# Mutational analysis of a minibinder against an *Actinomadura* monooxygenase

The target was an antibiotic biosynthesis monooxygenase from *Actinomadura*.

Target sequence: MALPEPPYIAVYITSILSDDLDGYDELNDQMVKLSEEQPGYLGRESLPGEGNEERVVIYWRDLESLKGWRLHPEHQVAMRAGRERYYTSYDIRVTRVEREYGFRRDPAG

Starting binder sequence: LIDPEGEPWVLVELPFPAVGEVVRQRVPRSAAPDVRDFYRDVEEEEPPEEALRRFRMFLVLLLAQYRRRNQ

Folding the sequences together gives this model.
Amino acid sequence: MALPEPPYIAVYITSILSDDLDGYDELNDQMVKLSEEQPGYLGRESLPGEGNEERVVIYWRDLESLKGWRLHPEHQVAMRAGRERYYTSYDIRVTRVEREYGFRRDPAG
Amino acid sequence: LIDPEGEPWVLVELPFPAVGEVVRQRVPRSAAPDVRDFYRDVEEEEPPEEALRRFRMFLVLLLAQYRRRNQ
């Protein structure tokens, strides 16, 4: 996954899954695929979670692109299903990445 | 024709005055808050024609989802 130069949007989502997951994997896969087709989608990555916790970061070019996804009718219907059945809670944090830098040690032979 | 879960349905009537339309739809009572919230969001944040288009699509998808759940 190659992200553009900052700034861009990173959306951190932490969800706690319920005991009722019938149909969840299929719906989730559909939403992932749909999100990848949206204008301004940049990528996603899973973060480590424990137990029935799911954590993901989704990257968007800007807030306008994220708004298009937030107001997408299919996504909204899926969010309702999440609140009704699949999640006991979720937390969404919208952030703006202003700067990035890093380090990588060369492998030892 | 009985709702398999016995849930009452309510009529929502939501105007789109900038395009001269009123959407009238019966929905499950449990869905009405989400329908009204989505209406508010698209009416406030989208151009009028797009707001109506998205709202109608949302209603179609919502009802299809409800029917699948109750088969």

All structures and outcomes described here were predicted computationally, and none was tested by experiment.

## 1. A31L

The A31L mutation, in helix 1 of the binder, strengthened the predicted interaction relative to the starting design. Ala31 had only grazed target Arg80, whereas leucine packed against it, probably because the longer side chain could reach the arginine's aliphatic stem. Binder Ser30 lost its hydrogen bonding to Arg80, while binder Leu62 and Arg69 gained packing against target Val77 and Glu84, respectively. This variant became the template, the design on which further mutations were made.

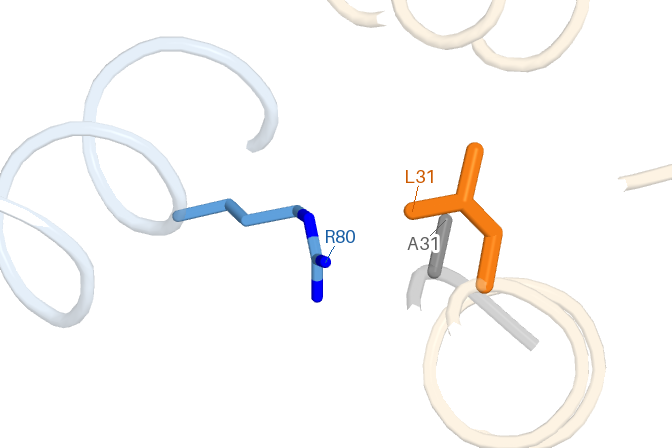
The A31L site and target Arg80, with the old side chain in gray, the new one in orange and the target residue in blue. These views use one predicted model apiece and draw its polar contacts as dashes; the discussion ignores those that don't recur across predictions.

## 2. E46L

With E46L, in the loop between the binder's helices, predicted binding moved sharply upward. Both glutamate and leucine lay against target Leu71, so the gain probably came from the character of the contact: a nonpolar partner could cover Leu71 without the cost of drawing a carboxylate out of water. Binder Arg69 ceased to pack against target Glu84. The mutation joined A31L in the template.

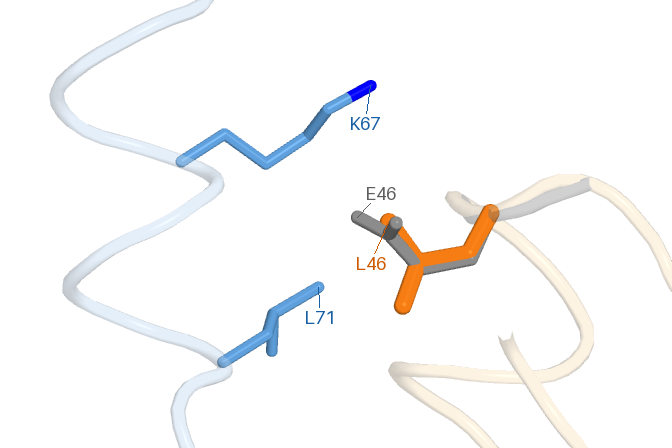
The E46L site beside target Lys67 and Leu71.

## 3. R54H

With R54H in helix 2, the binder was expected to bind less well than the template. Arg54 had donated hydrogen bonds to the backbone of target Gly68 and Leu71 while resting against Pro73. Histidine kept only the proline contact, presumably being too short to reach the carbonyl oxygens. Binder Leu61 also replaced Leu62 against target Val77. Arg54 was retained.

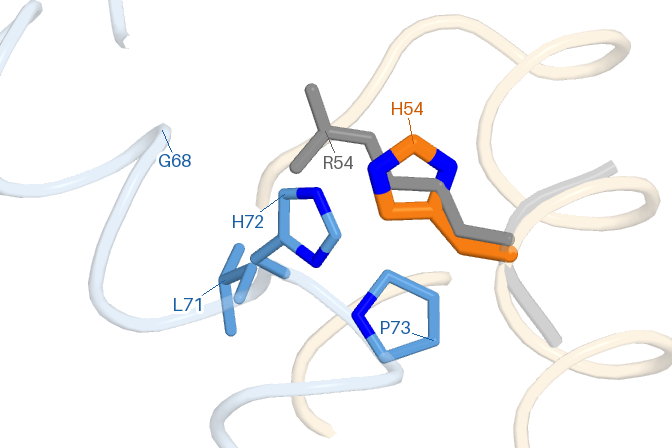
R54H with target Gly68, Leu71, His72 and Pro73.

## 4. S30Y, E43T and Q65D

The variant combining S30Y and E43T in helix 1 with Q65D in helix 2 gained predicted strength over the template. Tyr30 packed against target Arg80, which serine had scarcely reached, and position 43 made no stable target contact before or after. Asp65 stayed against target Val77 but lacked the glutamine's hydrogen bond to its backbone, and binder Leu62 also left Val77. An aromatic ring against arginine offered a plausible source of the gain, but no mutation could be credited individually. All three were carried into the template.

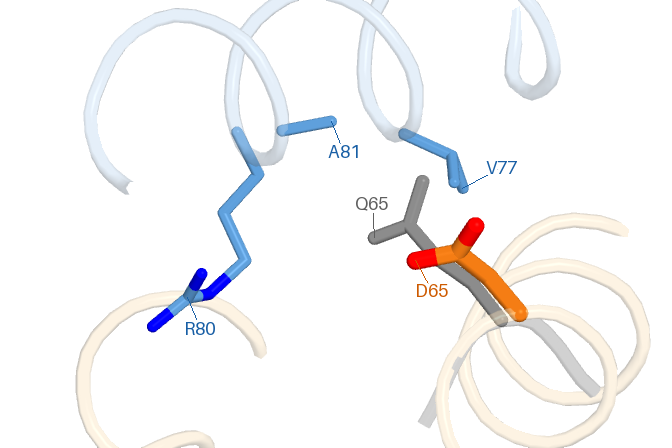
The Q65D site with target Val77, Arg80 and Ala81.

## 5. F58W

For F58W, in helix 2, the direction of predicted binding was downward. Phe58 had rested on target Gln76 and Val77, whereas tryptophan contacted Pro73 instead, and the salt bridge from binder Asp34 to target Arg83 disappeared. The larger indole apparently did not fit the space used by the phenyl ring. The template kept Phe58.

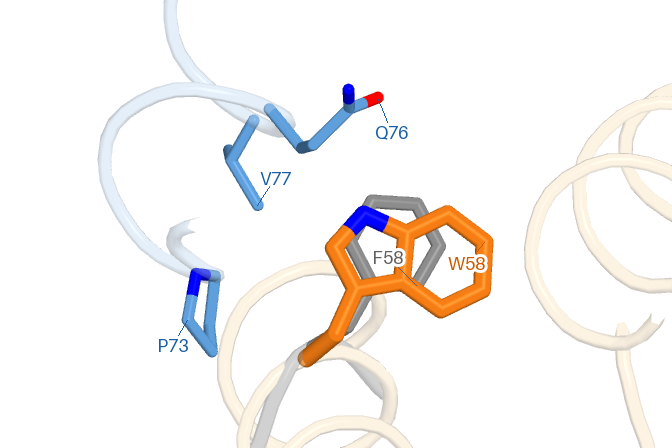
F58W alongside target Pro73, Gln76 and Val77.

## 6. F38L

Carrying F38L in helix 1, the binder was predicted to bind much worse than the template. Phe38 had spanned target Leu71 and Gln76, but leucine reached only Gln76. Hydrophobicity alone therefore seemed insufficient, and the breadth of the ring was probably needed to cover this surface. The mutation was discarded.

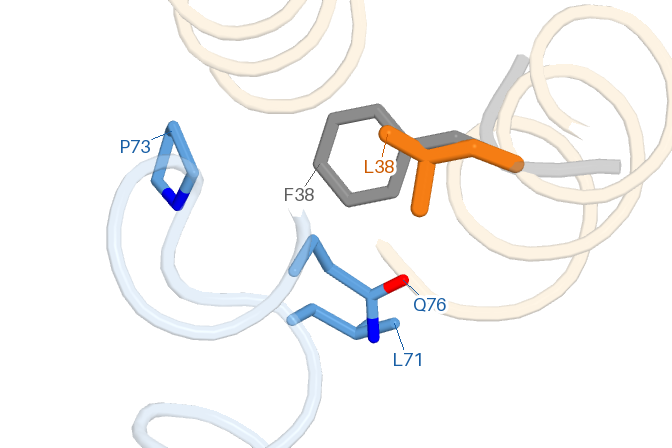
F38L with target Leu71, Pro73 and Gln76.

## 7. D65E

The D65E variant, altered in helix 2, kept roughly the predicted strength of the template. Glutamate preserved the negative charge but only brushed target Val77, against which aspartate had packed. Close packing at this position thus appeared to contribute little, and Asp65 remained.

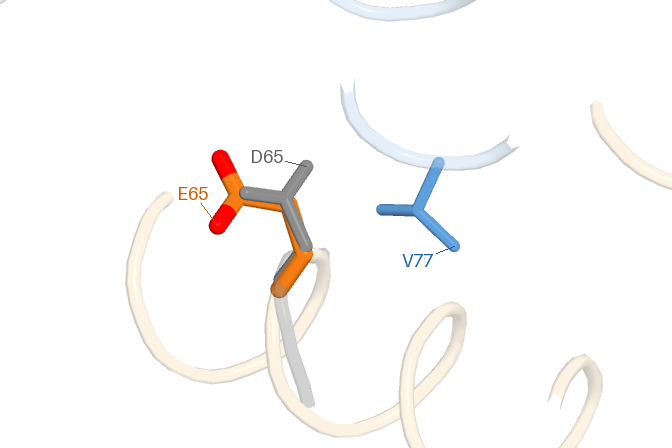
The D65E site and target Val77.

## 8. E45T

Predicted binding fell steeply with E45T, at the end of helix 1. Glu45 had formed a salt bridge with target Arg70, made a backbone hydrogen bond with Lys67, and packed against Lys67 and Leu71. The short, neutral threonine kept only marginal contact with the latter residues. Binder Asp41 took up an Arg70 salt bridge and packing against Leu71, but this evidently did not compensate, suggesting that the placement of the acid mattered as well as its charge. Glu45 was kept.

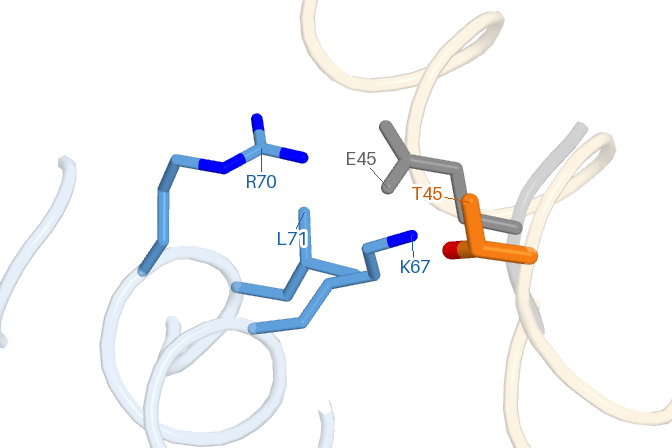
E45T beside target Lys67, Arg70 and Leu71.

## 9. L46W

With L46W in the loop, the modelled binder held the target less well than the template did. Tryptophan extended the contact from target Leu71 to Lys67 and Gly68, and binder Phe38 and Asp41 gained packing as well. However, binder Glu45 switched its salt bridge from target Arg70 to Lys67. The bulky ring may have disturbed its neighbour at a cost that the added contact could not repay. Leu46 stayed in the template.

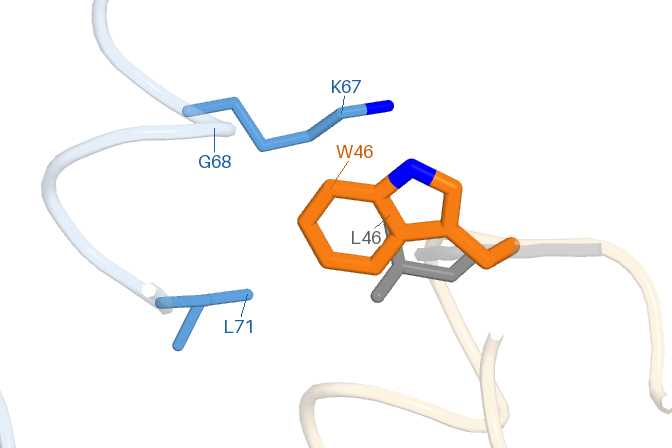
L46W with target Lys67, Gly68 and Leu71.

## 10. R54Q

The R54Q variant lost predicted strength against the template. Like histidine at this helix 2 position, glutamine remained on target Pro73 but made no hydrogen bonds to the backbone of Gly68 or Leu71. Since glutamine is itself a hydrogen-bond donor, the result pointed to a need for arginine's reach and guanidinium group. The mutation was not adopted.

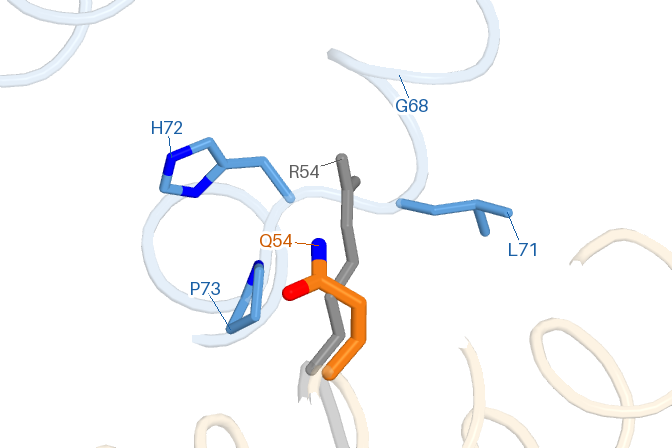
R54Q near target Gly68, Leu71, His72 and Pro73.

## 11. D65P

Introducing D65P into helix 2 shifted computed binding downward. Aspartate had lain against target Val77, whereas proline made no persistent target contact. Because glutamate had loosened that contact without penalty, the likelier cause was proline's tendency to distort a helix, its backbone having no amide hydrogen to donate. The template was unchanged.

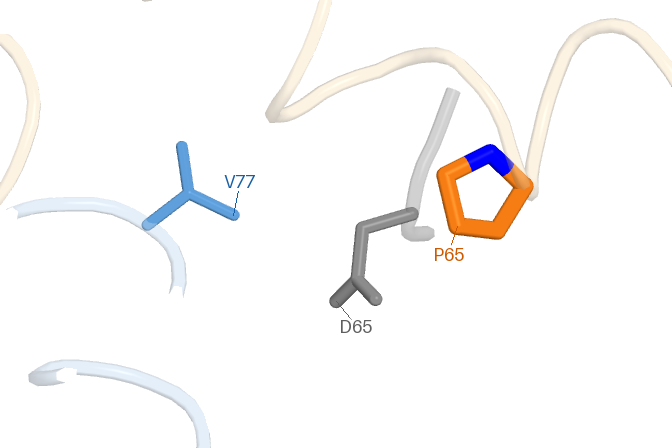
The D65P site and target Val77.

## 12. Y30F, L61A and D65E

With Y30F in helix 1 and both L61A and D65E in helix 2, the binder was expected to bind about as well as the template. Phe30 packed against target Arg80 as tyrosine had, suggesting that the hydroxyl was dispensable, and Glu65 maintained contact with target Val77. Ala61 gave up the leucine's packing against target Pro73 and Glu74 and merely skimmed Val77. Meanwhile, binder Phe38 and Phe58 gained contact with Pro73, and binder Leu62 with Val77. Opposing effects could have cancelled, and none of the mutations was carried forward.

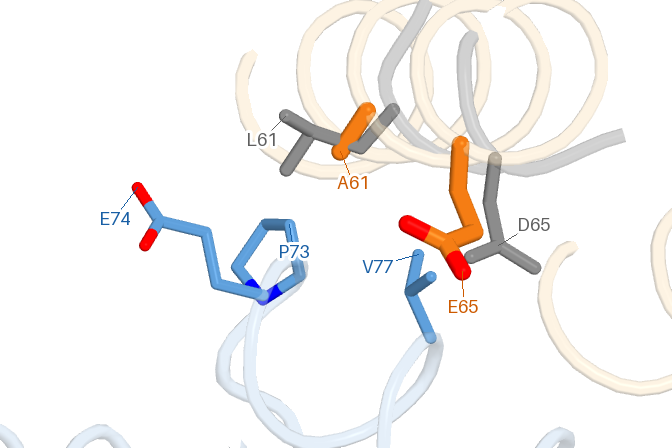
L61A and D65E with target Pro73, Glu74 and Val77.

## 13. L61A

On its own, L61A left the predicted interaction about as strong as the template's. Alanine packed against target Val77 in place of Pro73 and Glu74. Again, binder Phe38 and Phe58 picked up Pro73 and binder Leu62 picked up Val77, so the surrounding side chains seemed able to make up for the missing bulk. The template retained Leu61.

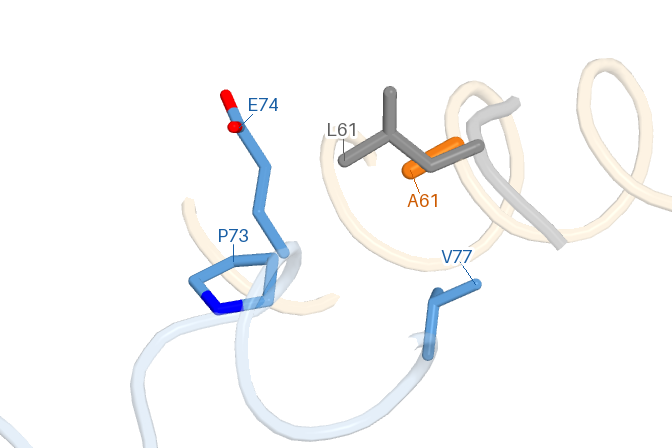
L61A beside target Pro73, Glu74 and Val77.

## 14. F38A

The helix 1 mutation F38A brought a large drop in predicted binding. Removing the ring abolished packing against target Leu71 and left only a faint contact with Gln76. Together with F38L, this suggested that smaller aliphatic residues could not fill the space occupied by Phe38, which was retained.

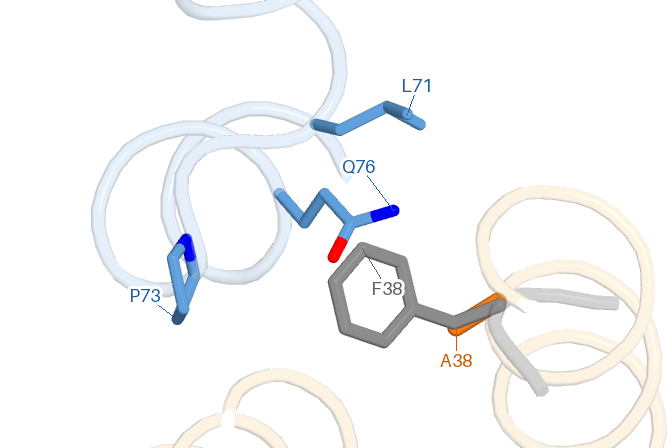
F38A with target Leu71, Pro73 and Gln76.

## 15. E45K

With E45K in helix 1, the binder was predicted to bind far worse than the template. The variant could not be placed reliably on the target, so its contacts could not be interpreted. Charge reversal would be expected to replace the glutamate's salt bridge to target Arg70 with repulsion from both Arg70 and Lys67. Glu45 again remained.

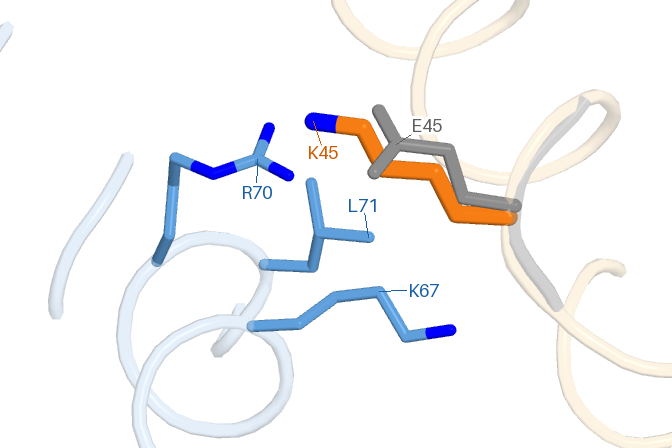
The E45K variant superimposed on the template's pose, with target Lys67, Arg70 and Leu71.

## 16. L46G

The loop variant L46G made a weaker predicted interaction than the template. Glycine hardly contacted target Leu71, and the effect spread: binder Glu45 lost its packing against that residue, and binder Arg54 lost its hydrogen bonds to the target backbone. New contacts from binder Phe38 and Leu61 to target Pro73 and Val77, respectively, did not make up the difference. Leu46, which was kept, may therefore have steadied nearby interactions as well as covering Leu71.

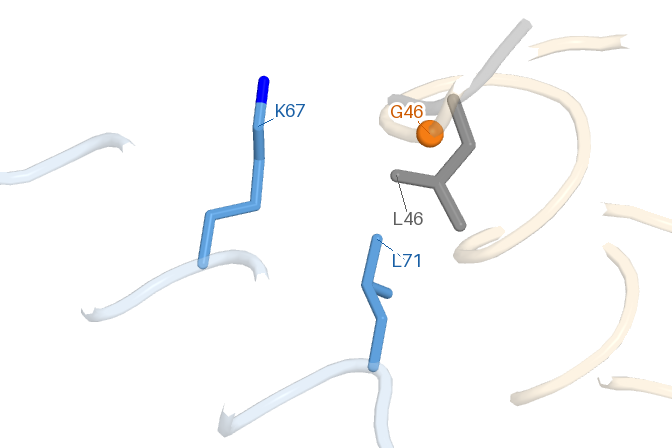
L46G beside target Lys67 and Leu71.

## 17. F58Y

Predicted binding showed no clear shift with F58Y in helix 2. Tyrosine lay against target Gln76 and Val77 just as phenylalanine had. Set beside the tryptophan result, this suggested that the site suited a six-membered ring, with or without a hydroxyl. Phe58 stayed in the template.

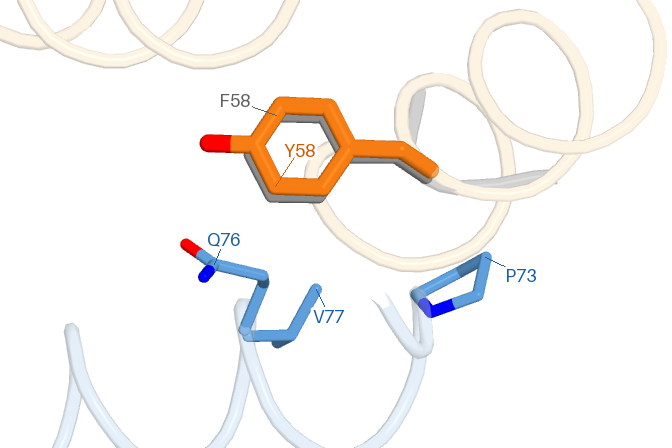
F58Y alongside target Pro73, Gln76 and Val77.

## 18. A18S

With A18S, in a loop preceding helix 1, the binder was expected to bind much as the template did. Neither alanine nor serine made lasting contact with the target, consistent with a small change away from the interface. The mutation was not carried forward.

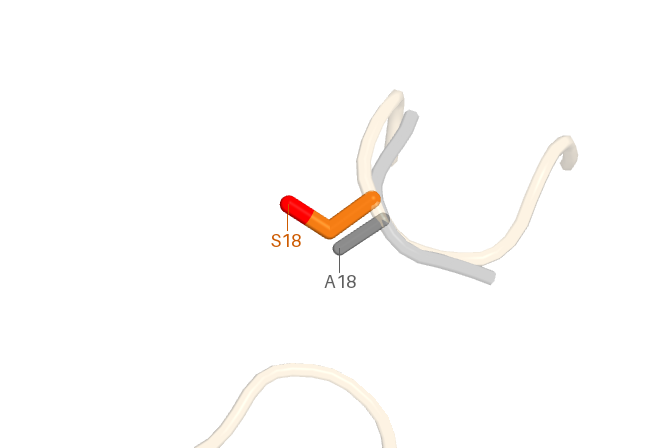
The A18S site, with no target residue near enough to be drawn.

## 19. L31F, D34E and F38Y

Combining L31F, D34E and F38Y in helix 1 weakened the predicted interaction relative to the template. Phe31 still packed against target Arg80, and Glu34 preserved the salt bridges to target Arg80 and Arg83. Tyr38 remained against target Leu71 and Gln76 and added a hydrogen bond to the Leu71 backbone. The contacts did not explain the decline, nor could it be assigned to any one mutation. The variant was set aside.

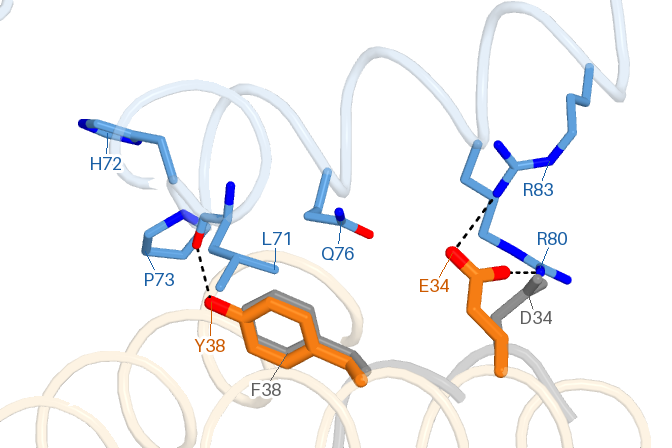
F38Y and D34E with target Leu71, His72, Pro73, Gln76, Arg80 and Arg83.

## The final design and the target's preferences

The best design overall was variant 4, which carried S30Y, A31L, E43T, E46L and Q65D. It was predicted to bind far better than the starting design, and its interface was modelled with confidence.

Final binder sequence: LIDPEGEPWVLVELPFPAVGEVVRQRVPRYLAPDVRDFYRDVTEELPPEEALRRFRMFLVLLLADYRRRNQ

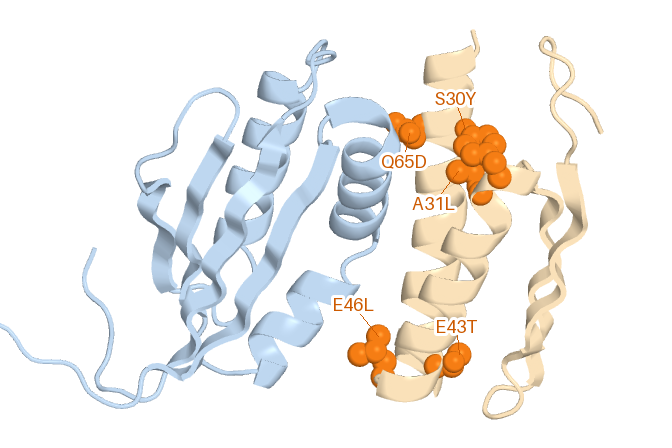
The final complex, with the target in pale blue, the binder in pale orange and the side chains that differ from the start as orange spheres.

The binder engaged a largely helical stretch of the target from Lys67 to Glu84, and the largest predicted effects clustered around target Leu71. There the predictions favored an aromatic ring at binder position 38, a glutamate at 45 paired with target Arg70, and a medium-sized hydrophobic residue, leucine, at 46. They also favored arginine at 54, which reached the backbone of target Gly68 and Leu71.

Further along the site, the predictions favored phenylalanine or tyrosine at binder position 58, against target Gln76 and Val77, and leucine over alanine at 31, against target Arg80. An aromatic residue at 30 and the salt bridges of binder Asp34 and Arg69 accompanied the best design, although their contributions were not isolated. Binder positions 18, 61 and 65 tolerated serine, alanine and glutamate, respectively.

The changes to avoid in the binder, according to the predictions, were smaller aliphatic residues at 38, loss or reversal of the charge at 45, glutamate or glycine at 46, shorter side chains at 54, tryptophan at 46 or 58, and proline at 65.